Substitutions in an antibody Fv against CcmK4

The target is carboxysome shell protein CcmK4 from Synechocystis sp.

Target sequence: SAQSAVGSIETIGFPGILAAADAMVKAGRITIVGYIRAGSARFTLNIRGDVQEVKTAMAAGIDAINRTEGADVKTWVIIPRPHENVVAVLPIDFSPEVEPFREAAEGLNRR

Starting Fv, numbered sequentially along each chain: VH: QVQLVQSGAEVKKPGASVKVSCKAFGYTFDNYAMHWVRQAPGQGLEWVGWIIPEFGSTNYAQKFQGRVTMTRDTSISTAYMELSRLRSDDTAVYYCARTLYTFSQGFIWGQGTMVTVSS VL: DIQMTQSPSSVSASVGDRVTIACRASESISDELNWYQQRPGKAPQLLIYAADNLASGVPSRFSGSGSGTDFTLTINSLQPEDFATYYCQQYAQKQYTFGGGTKLEIK

Folding the sequences together gives this model.
Amino acid sequence: SAQSAVGSIETIGFPGILAAADAMVKAGRITIVGYIRAGSARFTLNIRGDVQEVKTAMAAGIDAINRTEGADVKTWVIIPRPHENVVAVLPIDFSPEVEPFREAAEGLNRR
Amino acid sequence: QVQLVQSGAEVKKPGASVKVSCKAFGYTFDNYAMHWVRQAPGQGLEWVGWIIPEFGSTNYAQKFQGRVTMTRDTSISTAYMELSRLRSDDTAVYYCARTLYTFSQGFIWGQGTMVTVSS
Amino acid sequence: DIQMTQSPSSVSASVGDRVTIACRASESISDELNWYQQRPGKAPQLLIYAADNLASGVPSRFSGSGSGTDFTLTINSLQPEDFATYYCQQYAQKQYTFGGGTKLEIK
């Protein structure tokens, strides 16, 4: 099946986003496609995958942030089918660097 | 429009539990965090915790850790807060409140549920 | 936890007056501050979010300002219906702490 959903989560602190990233890839068949460092110690992580897998991964990521002292969830969003114009402009598309991880995740889901 | 409708007033004895419900209208319940805030008579506002209905993830204020449980039923767009081992100083109006944006900014409040704990 | 200190705890003023209420955070919260109005017997209502953005339906006589640790709510040309208690709230970090409130009494 095609991966079409995007999940995005913003946290306070690098330890929180590190914990979230690891928990997400372990909990769901998703690919991390973007990482954005903003001012004031804010970090954003973008993931792609089947919508249910993105939801499962996001839940695991939020729980990991909650267990990390000094970290906090600032916001999140899941868009099940981002418009192609949005994917063309925002850093939420697959890149050559992440393609091996996309293929591994999709291979586990192949039917 | 966005509306949060809470269950009716409760009178409880010390040691009991209370479960307050908050039914959401006018928006996609799953997409917004739901906070709970209480206000003792004549006192200020005190944050109790939040739940993210989409995931069921919760975070409770340290004061309530071990005594509060927040749940939801997404099929009926309803959030719940249960407070156990009630004491007289738990007497308060309990509000549910949705965030203005998915997890942040201001609150849109329910009407409140008075919980009275007396012997 | 971030502590939120409101001052004054109460104020009396006349209709038409300009009233200013202060809120101070124990550490920087950028602009992540809300103001609420609570009339007696009612749930709080959002007045201002992100320090200076007026919520929908709120009269223009209300305004907010500040950033970092020091914030103010200003009511220009006070009206009788403004009798209420006002609360600030930070949403920068967990605990989402409220100020202690400022009770506004109209003379």

All structures and binding effects here are predicted rather than measured, and may be mistaken.

1. This round combines heavy-chain F55M/S57L with light-chain Y96A. F55 rests against target K55, M58, A59, I62, W76 and I78, S57 hydrogen-bonds to target D63, and Y96 grazes target D72. With these in place, the binder probably binds worse in the prediction, so the starting design remains the template. M55 loses target K55 and I78, L57 trades the hydrogen bond for packing, and A96 makes no stable contact. Salt bridges to target K55 and R42 also disappear, which may contribute, but no single substitution can be blamed.

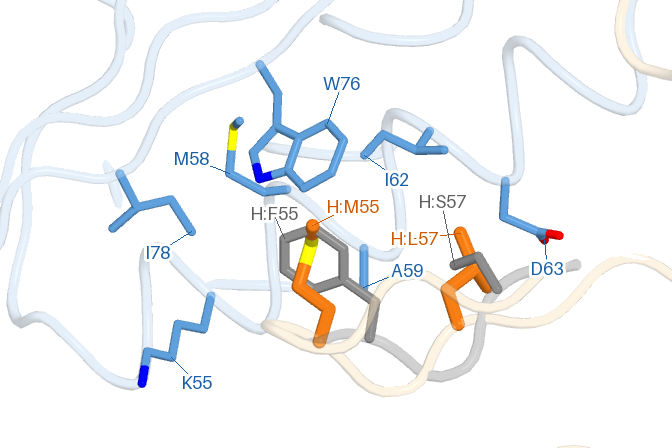
Heavy-chain F55M/S57L (old side chains gray, new orange) beside target K55, M58, I62, D63 and W76 (blue). These views use one predicted model apiece and draw its polar contacts as dashes; a bond that most other predictions lack is treated as absent in the text.

2. Heavy-chain T102G removes a side chain that hydrogen-bonds to the backbone of target W76. This variant's computed binding is on par with that of the template, which stays. G102 makes no stable contact, but heavy-chain A33 now meets target W76, perhaps compensating.

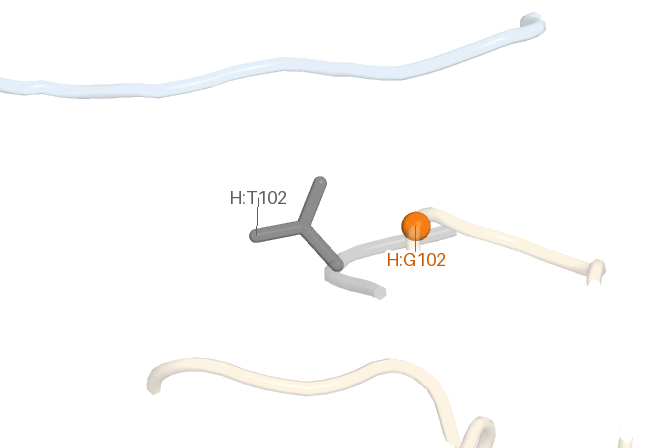
Heavy-chain T102G, with the old binder laid onto the new pose and no target residue near enough to draw.

3. Light-chain Q93T replaces a glutamine that brushes target D72 and K74. Introducing it sharply decreases predicted affinity, and it is dropped. No reliable bound structure emerges, so contacts cannot explain the loss.

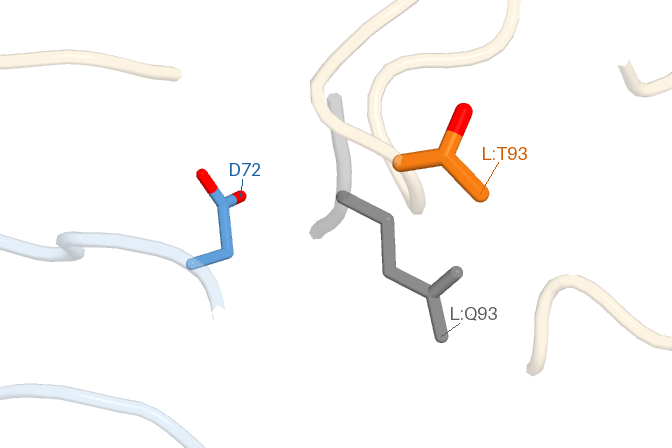
Light-chain Q93T near target D72.

4. Heavy-chain F103L comes with light-chain Q93S/Y96R. F103 lies against target V73 and K74, while Q93 skims target D72 and K74, and Y96 skims D72. With these, the binder is predicted to grip far better and becomes the template. L103 adds target W76 to its contacts, S93 stays peripheral, and R96 forms a salt bridge with target D72. Light-chain K94 exchanges its hydrogen bond to target D72 for bonds to the target backbone at I65 and T68. The charge pair and the leucine's fit could both help, though their shares are unresolved.

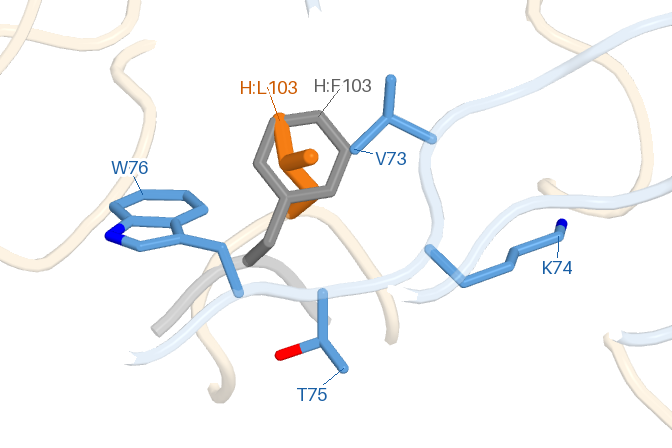
Heavy-chain F103L beside target V73, K74, T75 and W76.

5. Light-chain A92G alters a residue whose backbone hydrogen-bonds to target K74. With glycine in place, the binder is expected to bind better, and the substitution is carried forward. G92 only brushes target D72 and K74, so contacts do not explain the gain. Glycine's backbone freedom may let the loop settle with less strain.

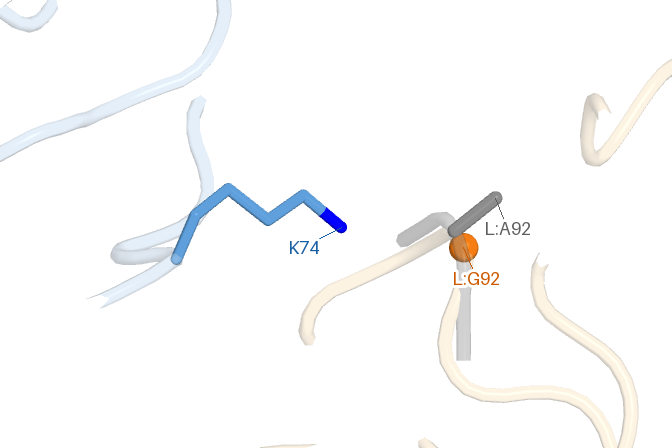
Light-chain A92G near target K74.

6. Heavy-chain F55I replaces the ring spanning target K55, M58, A59, I62, W76 and I78. Modelled binding is level with that of the template, which is kept. I55 reaches only target K55 and M58, but heavy-chain E54 and S57 pick up target I78 and I62 respectively. These neighbours may cover for the smaller side chain.

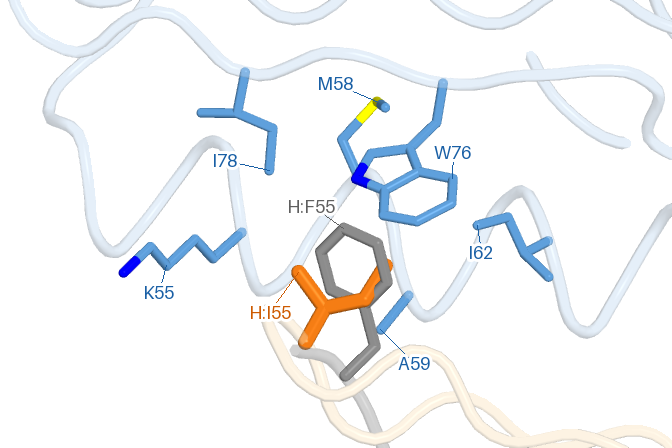
Heavy-chain F55I among target K55, M58, A59, I62, W76 and I78.

7. Heavy-chain T102S trims a threonine that now hydrogen-bonds to target T75 and leans on target W76. Introducing it leaves predicted affinity essentially unchanged, and the template stays. S102 has only faint contacts, while backbone hydrogen bonds from heavy-chain Y101 and L103 to target T75 and K74 may make up the difference.

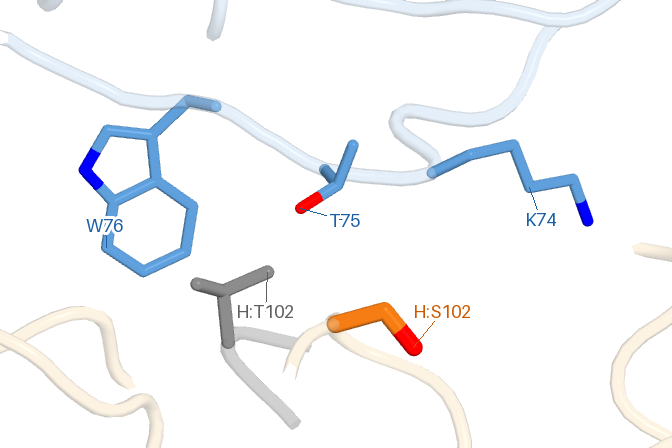
Heavy-chain T102S beside target K74, T75 and W76.

8. Heavy-chain F55Y adds a hydroxyl to the ring seated between the target's K55–I62 helical stretch and its W76 and I78. With tyrosine, the computed grip is far worse, and F55 is retained. The complex cannot be modelled with confidence. One possibility is that this largely nonpolar site cannot accommodate a hydroxyl.

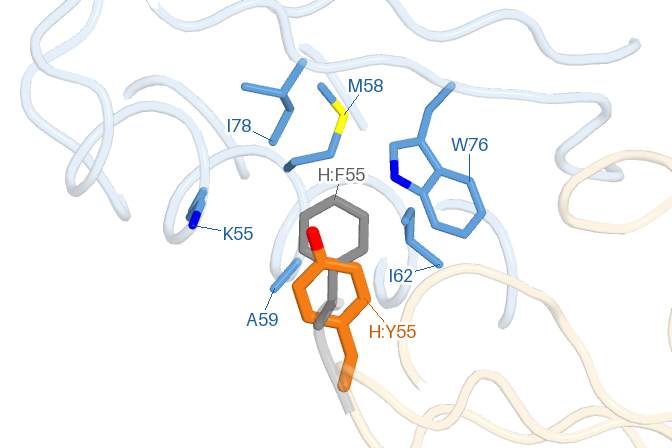
Heavy-chain F55Y among target K55, M58, A59, I62, W76 and I78.

9. Heavy-chain N31D/S57W accompanies light-chain R96S. N31 grazes target W76, S57 lightly meets target A59, I62 and D63, and R96 pairs with target D72. With these in place, the binder is predicted to bind far worse, and none is kept. No dependable structure results. Losing the salt bridge and crowding the target helix with tryptophan are both plausible causes.

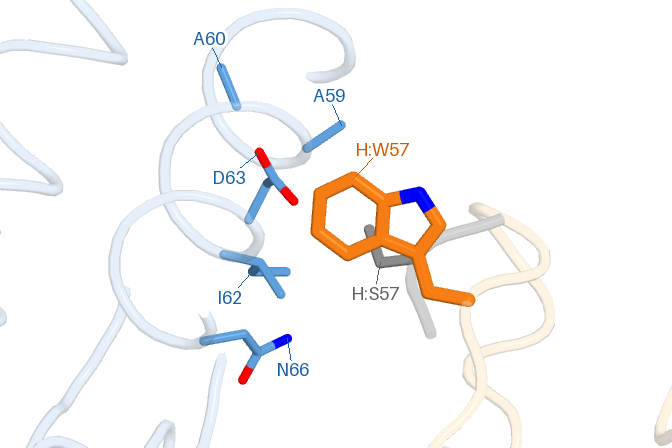
Heavy-chain S57W near target A59, A60, I62, D63 and N66.

10. Heavy-chain Y101L joins light-chain K94W/R96E. Y101 rests on target T75, K94 hydrogen-bonds to the target backbone at I65, N66 and T68, and both K94 and R96 engage target D72. This variant's computed binding is far weaker than that of the template, which stands. Its placement is too uncertain to read contacts. Glutamate may repel target D72, and tryptophan is unlikely to reproduce lysine's hydrogen bonds.

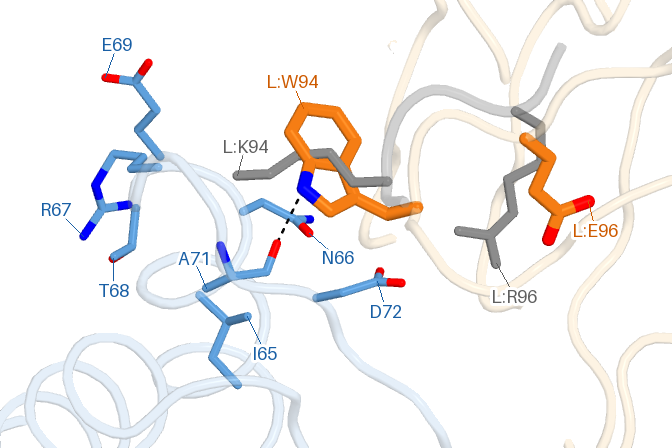
Light-chain K94W/R96E near target I65, N66, T68 and D72.

11. Heavy-chain D30W enlarges a residue that just reaches target W76. Introducing it leaves expected affinity about the same, and it is not adopted. W30 makes the same marginal contact, which suggests that its ring buries little against the target.

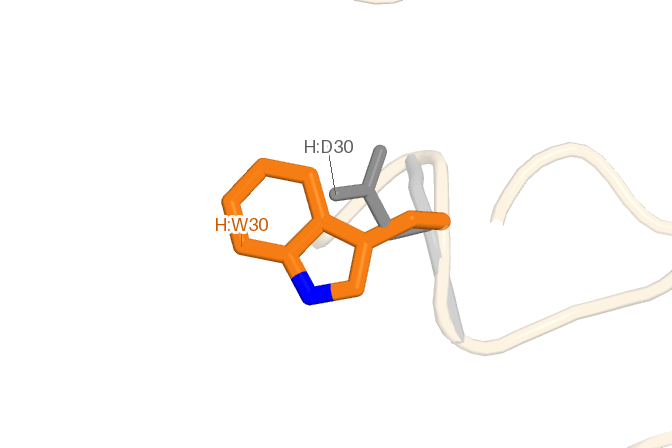
Heavy-chain D30W, with no target residue close enough to show.

12. Heavy-chain T102N puts an amide in place of the threonine contacting target T75 and W76. With it, the modelled grip is worse, so T102 stays. N102 keeps those partners and adds a hydrogen bond to the backbone of target W76, while heavy-chain Y101 leaves target T75. The contacts do not clearly explain the decline, although burying an amide may cost more than its bonds repay.

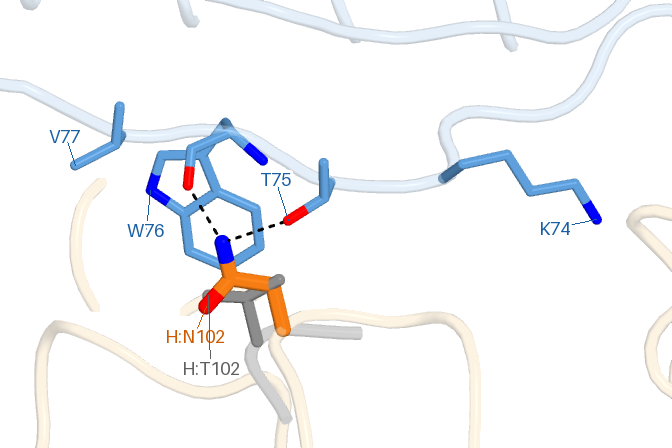
Heavy-chain T102N beside target K74, T75, W76 and V77.

13. Heavy-chain E54I replaces a glutamate that lies along target K55 and forms a salt bridge with it. With isoleucine in place, the binder is predicted to bind better and becomes the template. I54 packs against both target K55 and W76, and heavy-chain S57 gains target I62. Covering the lysine's aliphatic stem and the indole is apparently worth more than the charge pair.

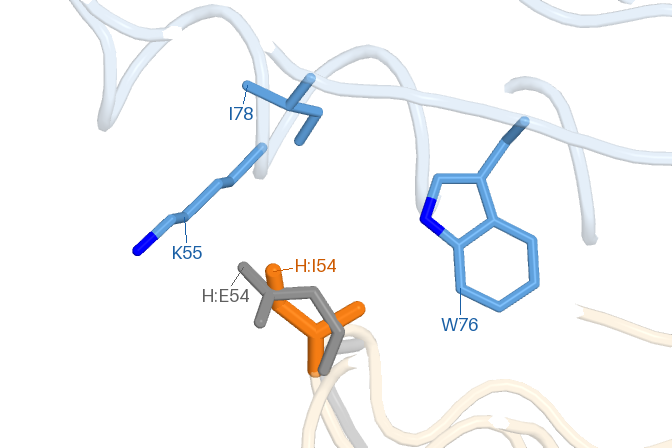
Heavy-chain E54I beside target K55, W76 and I78.

14. Heavy-chain Y101K/T102S comes with light-chain A55E. Of the old residues, only T102 steadily touches the target, at T75 and W76. Computed binding is slightly weaker than that of the template, which is retained. K101 and E55 find no lasting partner, S102 only skims target K74 and T75, and heavy-chain S57 loses target I62. Reduced packing may contribute, but the substitutions' effects are not separated.

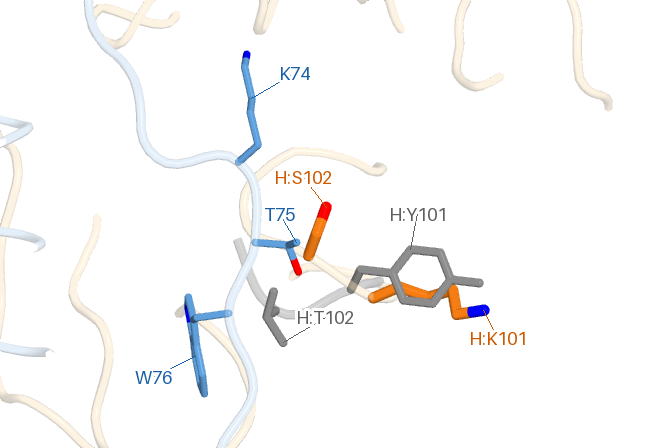
Heavy-chain Y101K/T102S near target K74, T75 and W76.

15. Heavy-chain T102S is tried alone on the current template, where threonine still contacts target T75 and W76. Introducing it leaves predicted affinity roughly unchanged, and threonine stays. S102 rests against target T75 without the hydrogen bond, suggesting that this bond is dispensable and that serine alone does not explain the previous round.

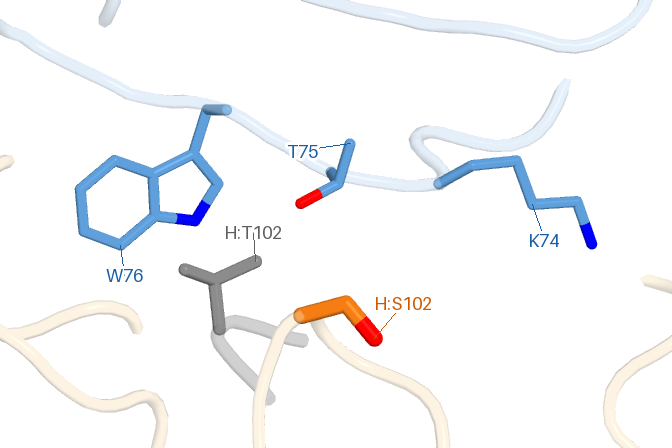
Heavy-chain T102S with target K74, T75 and W76.

16. The substitutions are heavy-chain S57A/Y101P/T102S. S57 touches target I62 and hydrogen-bonds to target D63, Y101 has no stable partner, and T102 contacts target T75 and W76. With these, the binder is expected to grip worse, and they are discarded. A57 keeps only target I62, P101 remains unengaged, and the S102 backbone bonds to target T75. Heavy-chain I54 and L103 lose target W76 and V73 respectively. The missing bond to target D63, or a loop constrained by proline, may be responsible.

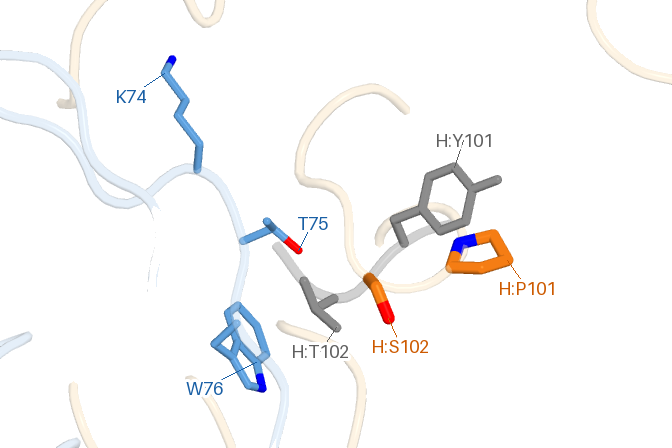
Heavy-chain Y101P/T102S near target K74, T75 and W76.

17. Heavy-chain D30Y changes the aspartate at the edge of target W76. With tyrosine in place, the binder is predicted to bind worse, and the template holds. Y30 makes no stable contact, and heavy-chain S57 loses target I62. The contacts do not establish why tyrosine is costly where tryptophan is tolerated on an earlier template.

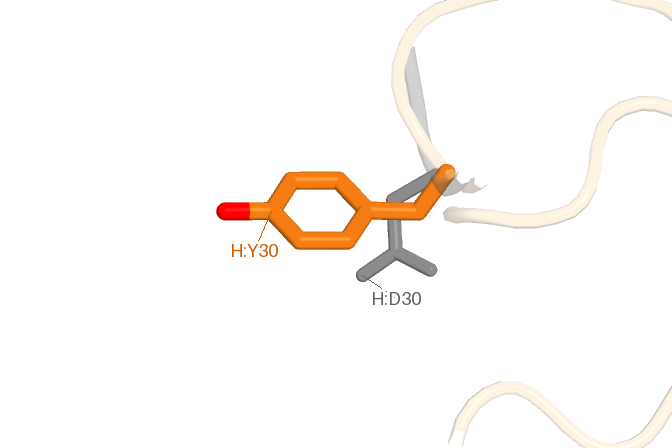
Heavy-chain D30Y, with no target residue near enough to draw.

18. Light-chain S93R lengthens a residue that brushes target D72. This variant's modelled binding is on par with that of the template, which is kept. R93 only grazes target D72 and K74 and forms no salt bridge, so its charge probably adds little.

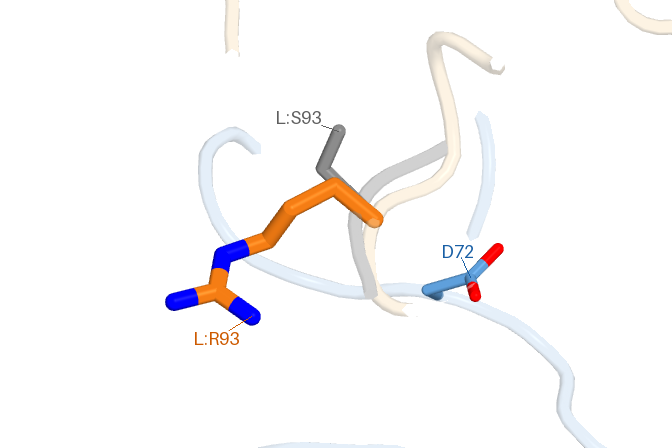
Light-chain S93R near target D72.

The best design carries heavy-chain E54I/F103L and light-chain A92G/Q93S/Y96R. It is predicted to bind far better than the start, with moderate confidence in the modelled interface.

Final sequence: VH: QVQLVQSGAEVKKPGASVKVSCKAFGYTFDNYAMHWVRQAPGQGLEWVGWIIPIFGSTNYAQKFQGRVTMTRDTSISTAYMELSRLRSDDTAVYYCARTLYTLSQGFIWGQGTMVTVSS VL: DIQMTQSPSSVSASVGDRVTIACRASESISDELNWYQQRPGKAPQLLIYAADNLASGVPSRFSGSGSGTDFTLTINSLQPEDFATYYCQQYGSKQRTFGGGTKLEIK

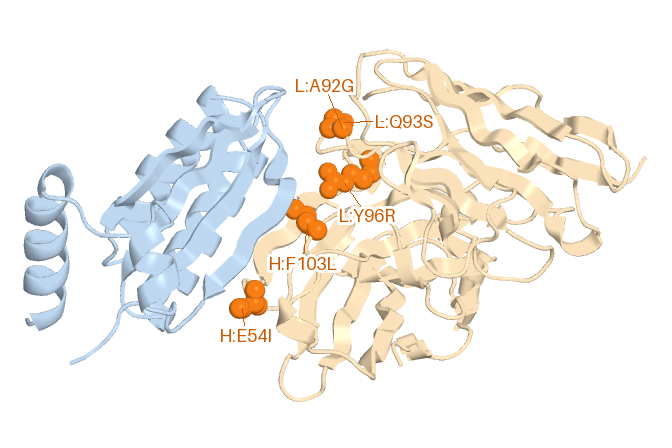
The final complex, with the target pale blue, the binder pale orange and side chains that differ from the start as orange spheres.

The predictions favor nonpolar cover around target W76. Heavy-chain I52, I54 and F55 supply it, with F55 also reaching the helix at target M58 and I62, and heavy-chain L103 covers target V73 and K74 nearby. Heavy-chain position 55 accepts phenylalanine or isoleucine, position 102 tolerates threonine, serine or glycine, and the small, polar S57 bonds to target D63.

On the light chain, they favor complementary polar groups: R96 against target D72, E32 against target R42 and K74, and K94 against the target backbone at I65, N66 and T68. Glycine is preferred to alanine at position 92.

They disfavor tyrosine at heavy-chain 55 or 30, asparagine at heavy-chain 102 and threonine at light-chain 93. Replacing heavy-chain S57 or Y101, or light-chain K94 or R96, also looks risky, though that evidence comes only from combined substitutions.